The target surface covered by the starting minibinder is mostly one side of a helix in shikimate kinase from an unclassified Bacteroidales organism. Aromatic rings lie along it, bordered by positively charged lysines and arginines.

Target sequence: MPESFEHVPKTSACLWHKKHSVKFRKRFGKNKRKKEKTYICAHKRTRMKRIFLIGYMAAGKTTIGRILAKQTSLSFIDLDRYVEGRYHKTIGMIFEEKGEEGFRRLEQAMLHEVGMFENVLISTGGGTPCHFDNMDFMNEAGTTVYLKVSAEELANRLEMSKTLRPVLQGRSGAELKAFVIESLAAREAFYNRAAHVFDAEEITTAKDLIVERLLV

Starting binder, 71 residues: EPVDYDKVFEDFMDEYRKDFIDDNLFKDVYDFMREAFDDLLKMTGGNISKEELLFMLRMQGSFNLQVLREQ

This is the structural model for those sequences.
Amino acid sequence: MPESFEHVPKTSACLWHKKHSVKFRKRFGKNKRKKEKTYICAHKRTRMKRIFLIGYMAAGKTTIGRILAKQTSLSFIDLDRYVEGRYHKTIGMIFEEKGEEGFRRLEQAMLHEVGMFENVLISTGGGTPCHFDNMDFMNEAGTTVYLKVSAEELANRLEMSKTLRPVLQGRSGAELKAFVIESLAAREAFYNRAAHVFDAEEITTAKDLIVERLLV
Amino acid sequence: EPVDYDKVFEDFMDEYRKDFIDDNLFKDVYDFMREAFDDLLKMTGGNISKEELLFMLRMQGSFNLQVLREQ
């Protein structure tokens, strides 16, 4: 997603893409056209890359993801913004209306949808890996990258963040740090199932290593 | 500043062309992308930024290549 969809409603963008994706598959799908030369060329020029960034909230997934996508000409997708665009509601509003289980079902559906795109870098939500078979799906659909940040640094980043996050329930200071320690510990088993783990305590260092190791 | 939508589309398609060997297949895909582009302009009333337009074209272009590779 661009940083701003000021002119195109996010629901309209999703419907447009779905409409034309169905049309494309119908016109160019199997048994309609056989072009081995096109497959070979597309494989040679466009490497099929699908990268999922995984990590706790405030780990830098969106920041690092936008930078990497720019440097590599991958299309950047923020899964939370994609869900919000599809349903014309903030994540907080979706939680209020459908509860966490309802949100996680919507999130899973949108993860499967974006998991069909090629040449994308997808920033996932902090809870995305922890539900259903989402880690298995992402590991099968592309390359998973865990951006690892210490609980101390995460708590510091969250304390200074302007982003409202309802799951934090207004916690600050020592209460916030204790919450981050506990919830990260609960989630890290899922995050460690990623194919690659990078220390993201310093965003610039992590970005450079990911480019060097995965995107060259 | 007004966006030259046709130029943005053609510049995108020039780069996208590089993923194709077969001129006839690309011609068919070009026609498809032109239809989708025209529909996008109609849907937005011609009120779409260059950045938004490029994102939409890249998203559809990536899906197209996925479908073609499934052959």

Every structure and binding outcome described here is a computational prediction, with nothing measured.

The binder's second and third helices lie over target Trp16, His20, Phe24 and Phe28, while its acidic side chains pair with target Lys19, Arg25, Arg27 and Arg33. Each mutant is made from, and compared with, the best design so far, called the template.

The first mutant is D19E/A36V/Q71N. Binder Asp19 only grazes target Cys41 and Arg45, Ala36 sits against target Trp16 and His20, and Gln71 hydrogen-bonds to the backbone of target Phe28. The mutant underperforms in silico and is dropped. It cannot be placed reliably on the target, so contacts offer no explanation, although a branched valine might crowd the rings beside it.

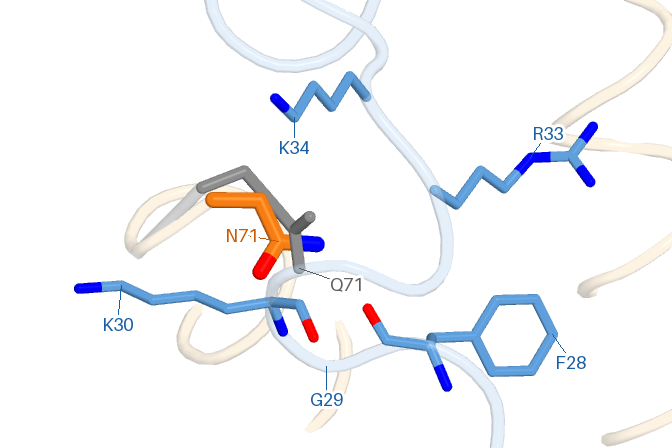
Q71N overlaid on the template's pose near target Phe28 and Gly29, with the old side chain gray, the new one orange and target residues blue. Throughout, dashed lines are the polar contacts of just the one model drawn; the text counts only contacts that most of the models share.

In F32Y/S62N, the binder's second helix changes at Phe32, which nestles among target His20, Lys23, Phe24, Arg27 and Phe28, and its third at Ser62, which just brushes target Asn119. This mutant is expected to be a weaker binder, so the starting design stays. No dependable bound structure emerges to show why.

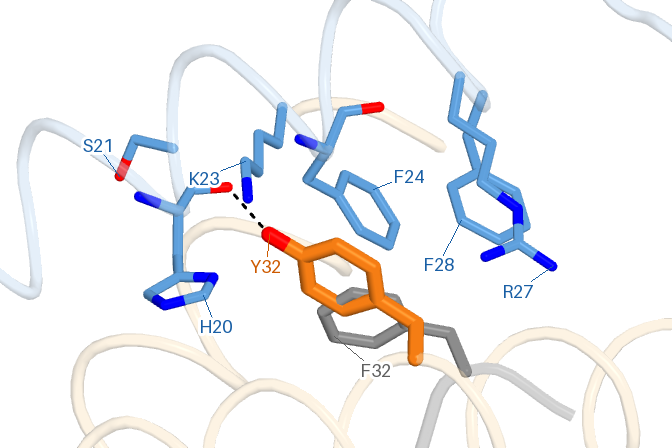
F32Y among target His20, Lys23, Phe24, Arg27 and Phe28.

F32Y/R58Q/S62N repeats that pair and also replaces binder Arg58, which hardly reaches target Ser75. It outperforms the template in silico by a wide margin and takes its place. Binder Tyr32 hydrogen-bonds to target His20 and the Phe24 backbone, Gln58 to the backbone of target Phe76, and Asn62 to target Ser75 and the Ser73 backbone. Contacts near the target's N-terminus give way to new ones at its Lys70, Arg81 and Gly85. Only R58Q separates this mutant from the previous one, so it makes the difference in this background, perhaps because a shorter, neutral amide lets the third helix settle against the target's strand.

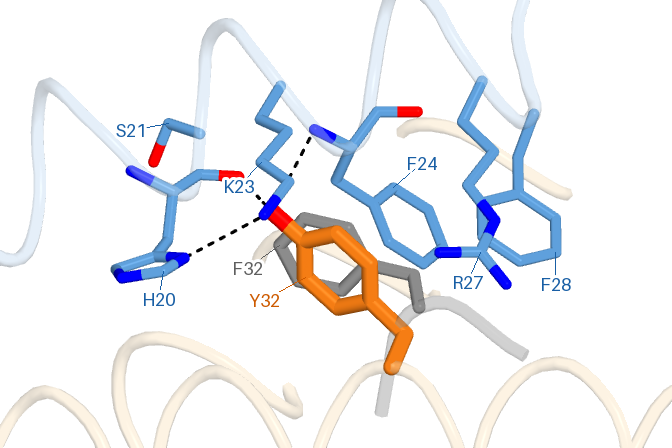
F32Y, here accompanying R58Q/S62N, beside target His20, Phe24 and Phe28.

Next comes I21K/E52I. Binder Ile21 lies in a loop along target Thr38 to Cys41, and Glu52 now touches target Tyr82 and forms a salt bridge with Arg86. A stronger binder is expected, and both mutations are kept. Lys21 retains a backbone hydrogen bond with target Tyr39, while Ile52 rests against target Tyr82, Gly85 and Arg86. Nonpolar packing may be worth more here than the salt bridge, though neither mutation is tested alone.

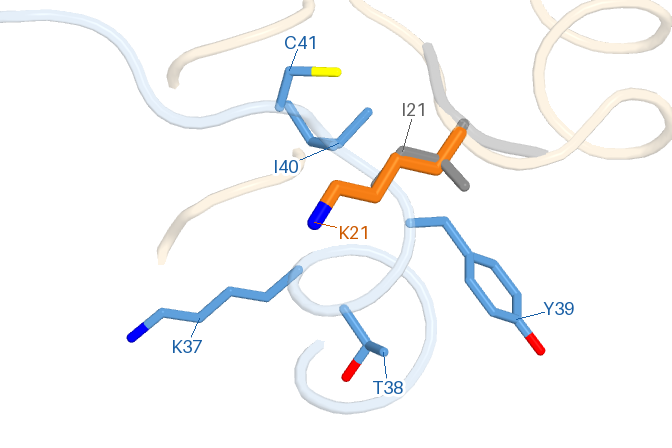
I21K alongside the target stretch from Lys37 to Cys41.

K21R/L40I makes conservative changes to binder Lys21, next to target Tyr39 and Cys41, and binder Leu40, on target Trp16. The mutant outperforms in silico and becomes the template. Arg21 also reaches the target's Ile40, and the binder's own Ile40 stays on Trp16, now joined by binder Asp39. A snugger fit at either site could account for the gain.

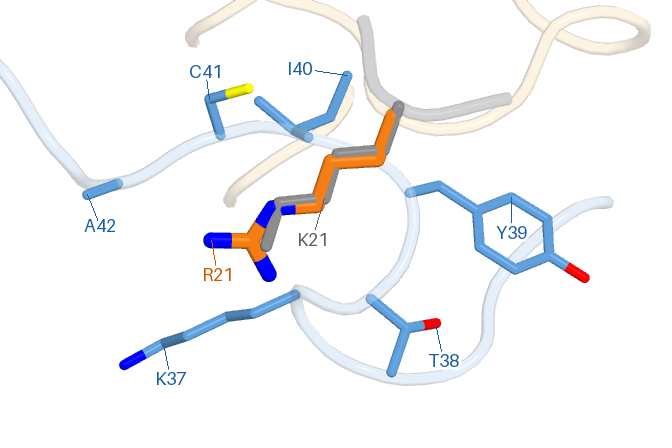
K21R with target Tyr39, Ile40 and Cys41.

Q58H/N64H alters the binder's third helix, where Gln58 hydrogen-bonds to target Ser75 and Phe76, and Asn64 touches target Phe24. It underperforms in silico and is set aside. His64 still meets Phe24, but His58 lacks the bond to the Phe76 backbone, and binder Asp28 and Val29 leave target Phe28. A rigid ring may be less able than glutamine to reach the strand's backbone.

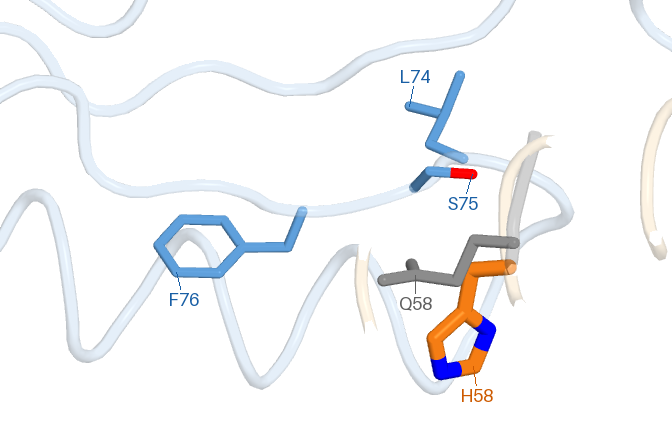
Q58H next to target Leu74, Ser75 and Phe76.

Y32F/L68F/R69L changes binder Tyr32, hydrogen-bonded to the backbone of target His20 and Phe24; Leu68, among target Phe24, Phe28 and Ile40; and Arg69, against target Ile40 and His43. The result is expected to be a stronger binder, and all three mutations carry forward. Phe32 gives up the hydrogen bonds but touches target Arg27, Phe68 keeps leucine's partners, and Leu69 holds on to target Ile40. The tyrosine hydroxyl appears dispensable, and a ring at position 68 may fill its aromatic surroundings better.

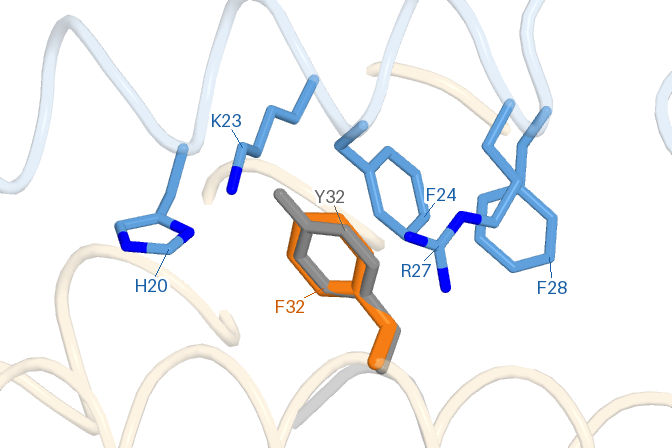
Y32F surrounded by target His20, Lys23, Phe24, Arg27 and Phe28.

R21D/D39E/N62H spans three patches. Binder Arg21 lies on target Tyr39 and Cys41, Asp39 engages target Trp16, Lys19 and His20, and Asn62 hydrogen-bonds to target Ser73, Leu74 and Ser75. In silico this mutant underperforms badly and is discarded. Asp21 loses Cys41, Glu39 keeps the Lys19 salt bridge but loses Trp16 and the His20 hydrogen bond, and His62 no longer bonds to Leu74. These separate losses may add up.

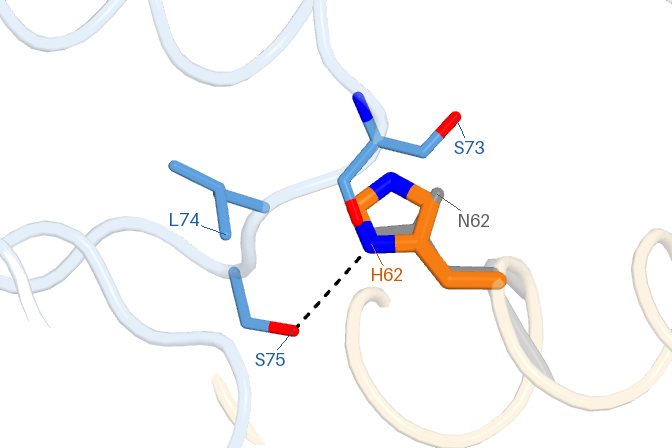
N62H beside target Ser73, Leu74 and Ser75.

R21K/F32W/M59F changes binder Arg21, still on target Tyr39 and Cys41, and enlarges Phe32, in its niche by target Phe24, and Met59, on target His17 and Phe117. A weaker binder is expected, leaving the template unchanged. Lys21 and Phe59 both touch additional residues, but Trp32 loses target Arg27, as does the salt bridge from binder Glu35. Since Lys21 served in an earlier template, the bulkier rings are the likelier cause.

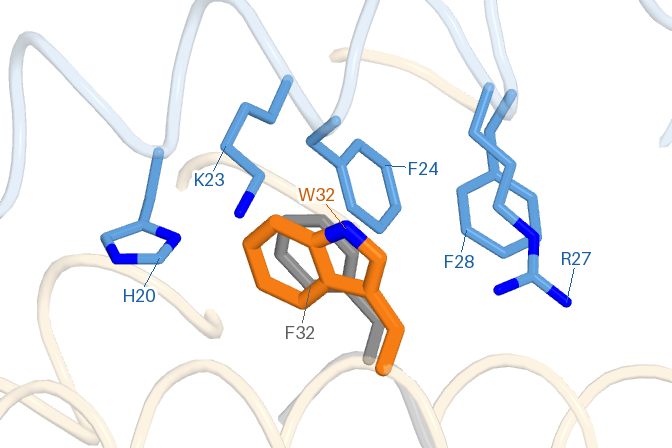
F32W with target His20, Lys23, Phe24, Arg27 and Phe28.

In D28I/F55W, the binder residues replaced are Asp28, which touches target Phe28 and pairs with Arg33, and Phe55, seated on target Ser75, Phe76, Ile77, Phe117 and Val120. The mutant underperforms heavily in silico and is not kept. Ile28 cannot form the salt bridge, and Trp55 retains only Ile77 of the old partners, turning toward target Arg81 and Tyr82. Tryptophan may be too large for that seat.

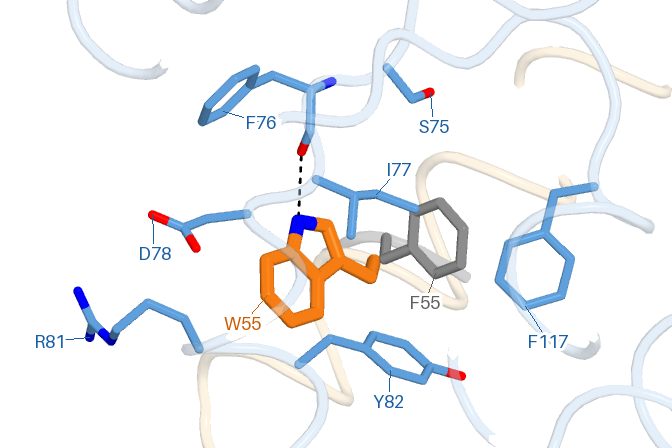
F55W near target Phe76, Ile77, Arg81, Tyr82 and Phe117.

D19T/R21Q/M59N involves binder Asp19 and Arg21, whose backbones pair with those of target Cys41 and Tyr39, and Met59, which leans on target His17 and Phe117. It is expected to be a far weaker binder, so the template stands. The binder shifts, and none of the new residues holds a lasting contact. Disturbing the backbone pairing while making a hydrophobic contact polar may release two anchors at once.

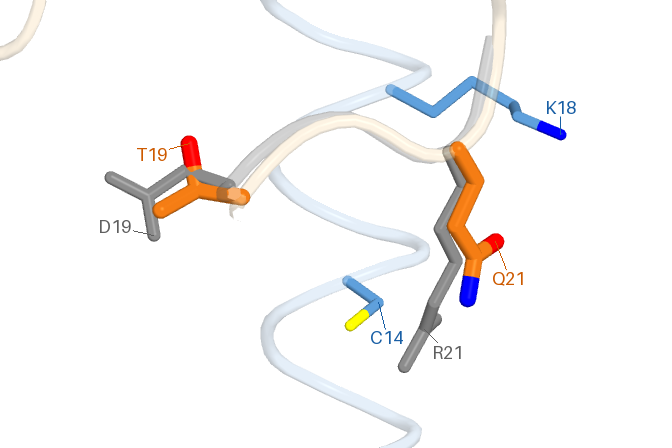
R21Q and D19T, with the template overlaid on the mutant's pose and target Cys14 and Lys18 drawn.

D19P/F63L replaces binder Asp19, hydrogen-bonded to target Cys41 and His43, and Phe63, which spans target His17, Ser21, Phe24 and Arg25. This pair greatly underperforms in silico and is rejected. Pro19 only skims the target loop, plausibly because proline has neither a backbone NH nor a polar side chain. The smaller Leu63 reaches just Ser21 and Phe24, and binder Glu15 loses its salt bridge with target Lys70.

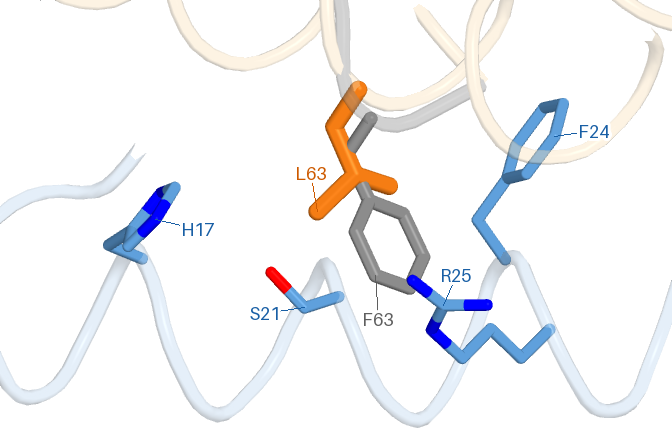
F63L facing target His17, Ser21, Phe24 and Arg25.

M56K/E70A exchanges binder Met56, resting on target Ala13 and Trp16, and Glu70, the salt-bridge partner of target Arg25. The expectation is a much weaker binder, and neither mutation is retained. The bound arrangement is too uncertain to interpret, but both mutations make the binder more positive, which probably suits this basic surface poorly.

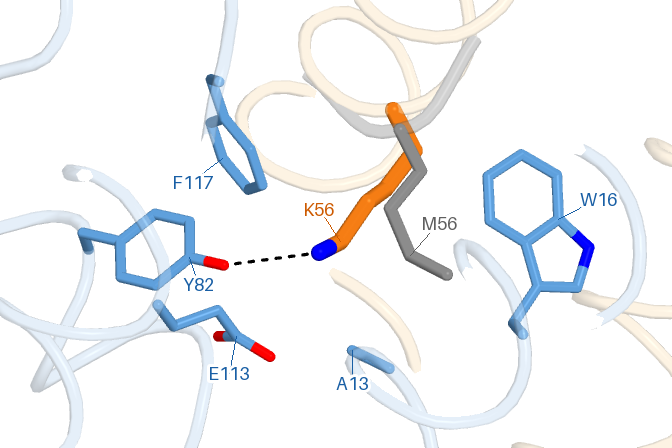
M56K near target Ala13, Trp16 and Phe117.

N24Q/I52L/M56F changes binder Asn24, which has no consistent target contact; Ile52, on target Tyr82, Gly85 and Arg86; and Met56, on target Ala13 and Trp16. It underperforms in silico, and the template remains. The new residues show the same contacts as the old, giving no clear explanation. Elsewhere, binder Glu15 leaves target Lys70 and Ala36 stops packing against Trp16, which Phe56 may be crowding.

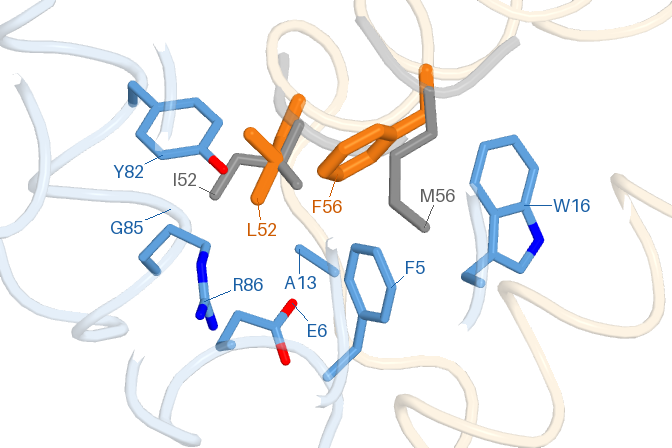
I52L and M56F with target Ala13, Trp16, Tyr82, Gly85 and Arg86.

With L25W/F32W/L65S, the binder changes at Leu25 and Leu65, which touch target Tyr39 and Ile40 respectively, and at Phe32, between target His20 and Phe28. Expected to be a far weaker binder, this mutant is also dropped. The binder moves: Trp25 meets target Phe28 and Lys35, Trp32 again misses target Arg27, and Ser65 hydrogen-bonds to Tyr39. Binder Asp19 loses its bonds to target Cys41 and His43, suggesting a loosened hold on that loop.

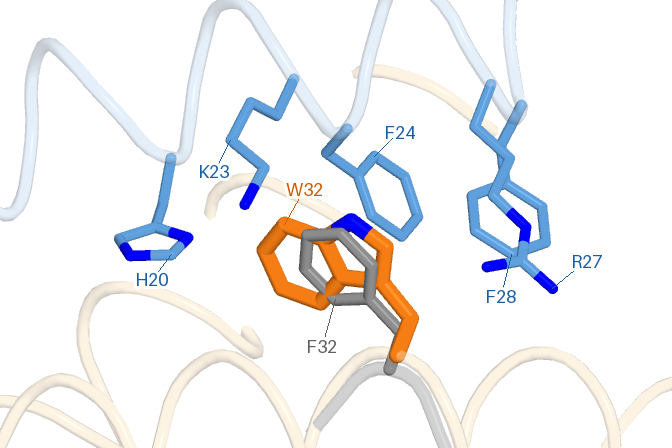
F32W, here accompanying L25W/L65S, with target His20, Phe24, Arg27 and Phe28.

N24E/I40D/I52M replaces binder Asn24, still without a regular partner; binder Ile40, on target Trp16; and Ile52, beside target Tyr82, Gly85 and Arg86. It underperforms sharply in silico and is not adopted. Glu24 finds no partner and Met52 keeps the same neighbors. Asp40 hydrogen-bonds to target His20, but binder Asp39 loses its own bond there and Ala36 loses Trp16. Putting a charge where a nonpolar side chain covered the tryptophan is the likely cost.

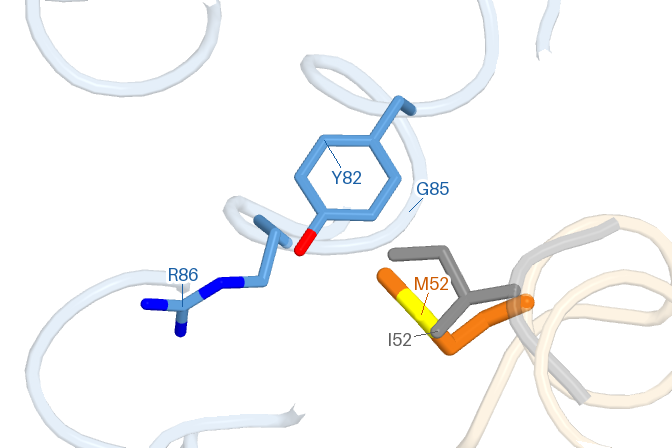
I52M against target Tyr82, Gly85 and Arg86.

The best design overall is the template produced by Y32F/L68F/R69L. It differs from the start by I21R/L40I/E52I/R58Q/S62N/L68F/R69L, has a confidently predicted interface, and is expected to be a far stronger binder.

Final sequence: EPVDYDKVFEDFMDEYRKDFRDDNLFKDVYDFMREAFDDILKMTGGNISKEILLFMLQMQGNFNLQVFLEQ

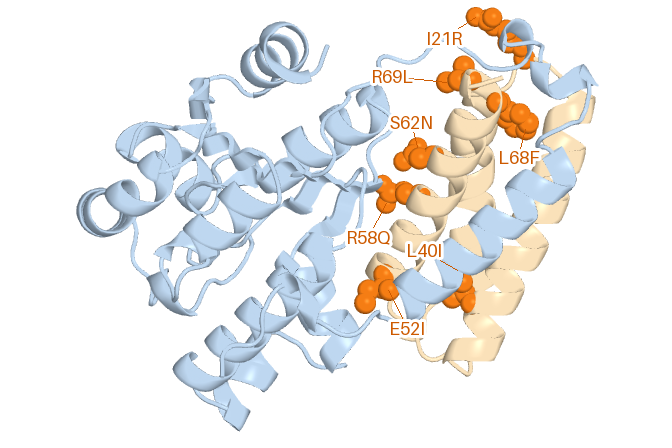
The whole final complex, with the target pale blue, the binder pale orange and side chains that differ from the start as orange spheres.

The predictions favor a binder that covers the target's aromatic residues with closely fitting nonpolar side chains: Ala36, Ile40 and Met56 around target Trp16; Phe32, Phe63 and Phe68 around target Phe24; Phe55 and Met59 on target Phe117; and Ile52 against target Tyr82. They also favor neutral amides at binder positions 58 and 62, hydrogen-bonding along target Ser73 to Phe76, and backbone pairing of binder Asp19 and Arg21 with target Cys41 and Tyr39. Around the rim, acidic binder residues at 15, 28, 35, 39 and 70 match the target's lysines and arginines.

Because mutations come in groups, blame for any single one is tentative. Still, the predictions lean against tryptophan at binder positions 32 or 55, phenylalanine at 56 or 59, histidine at 58 or 62, charged or polar residues at 40, 56 or 59, replacing Asp19, and removing the rim's salt bridges.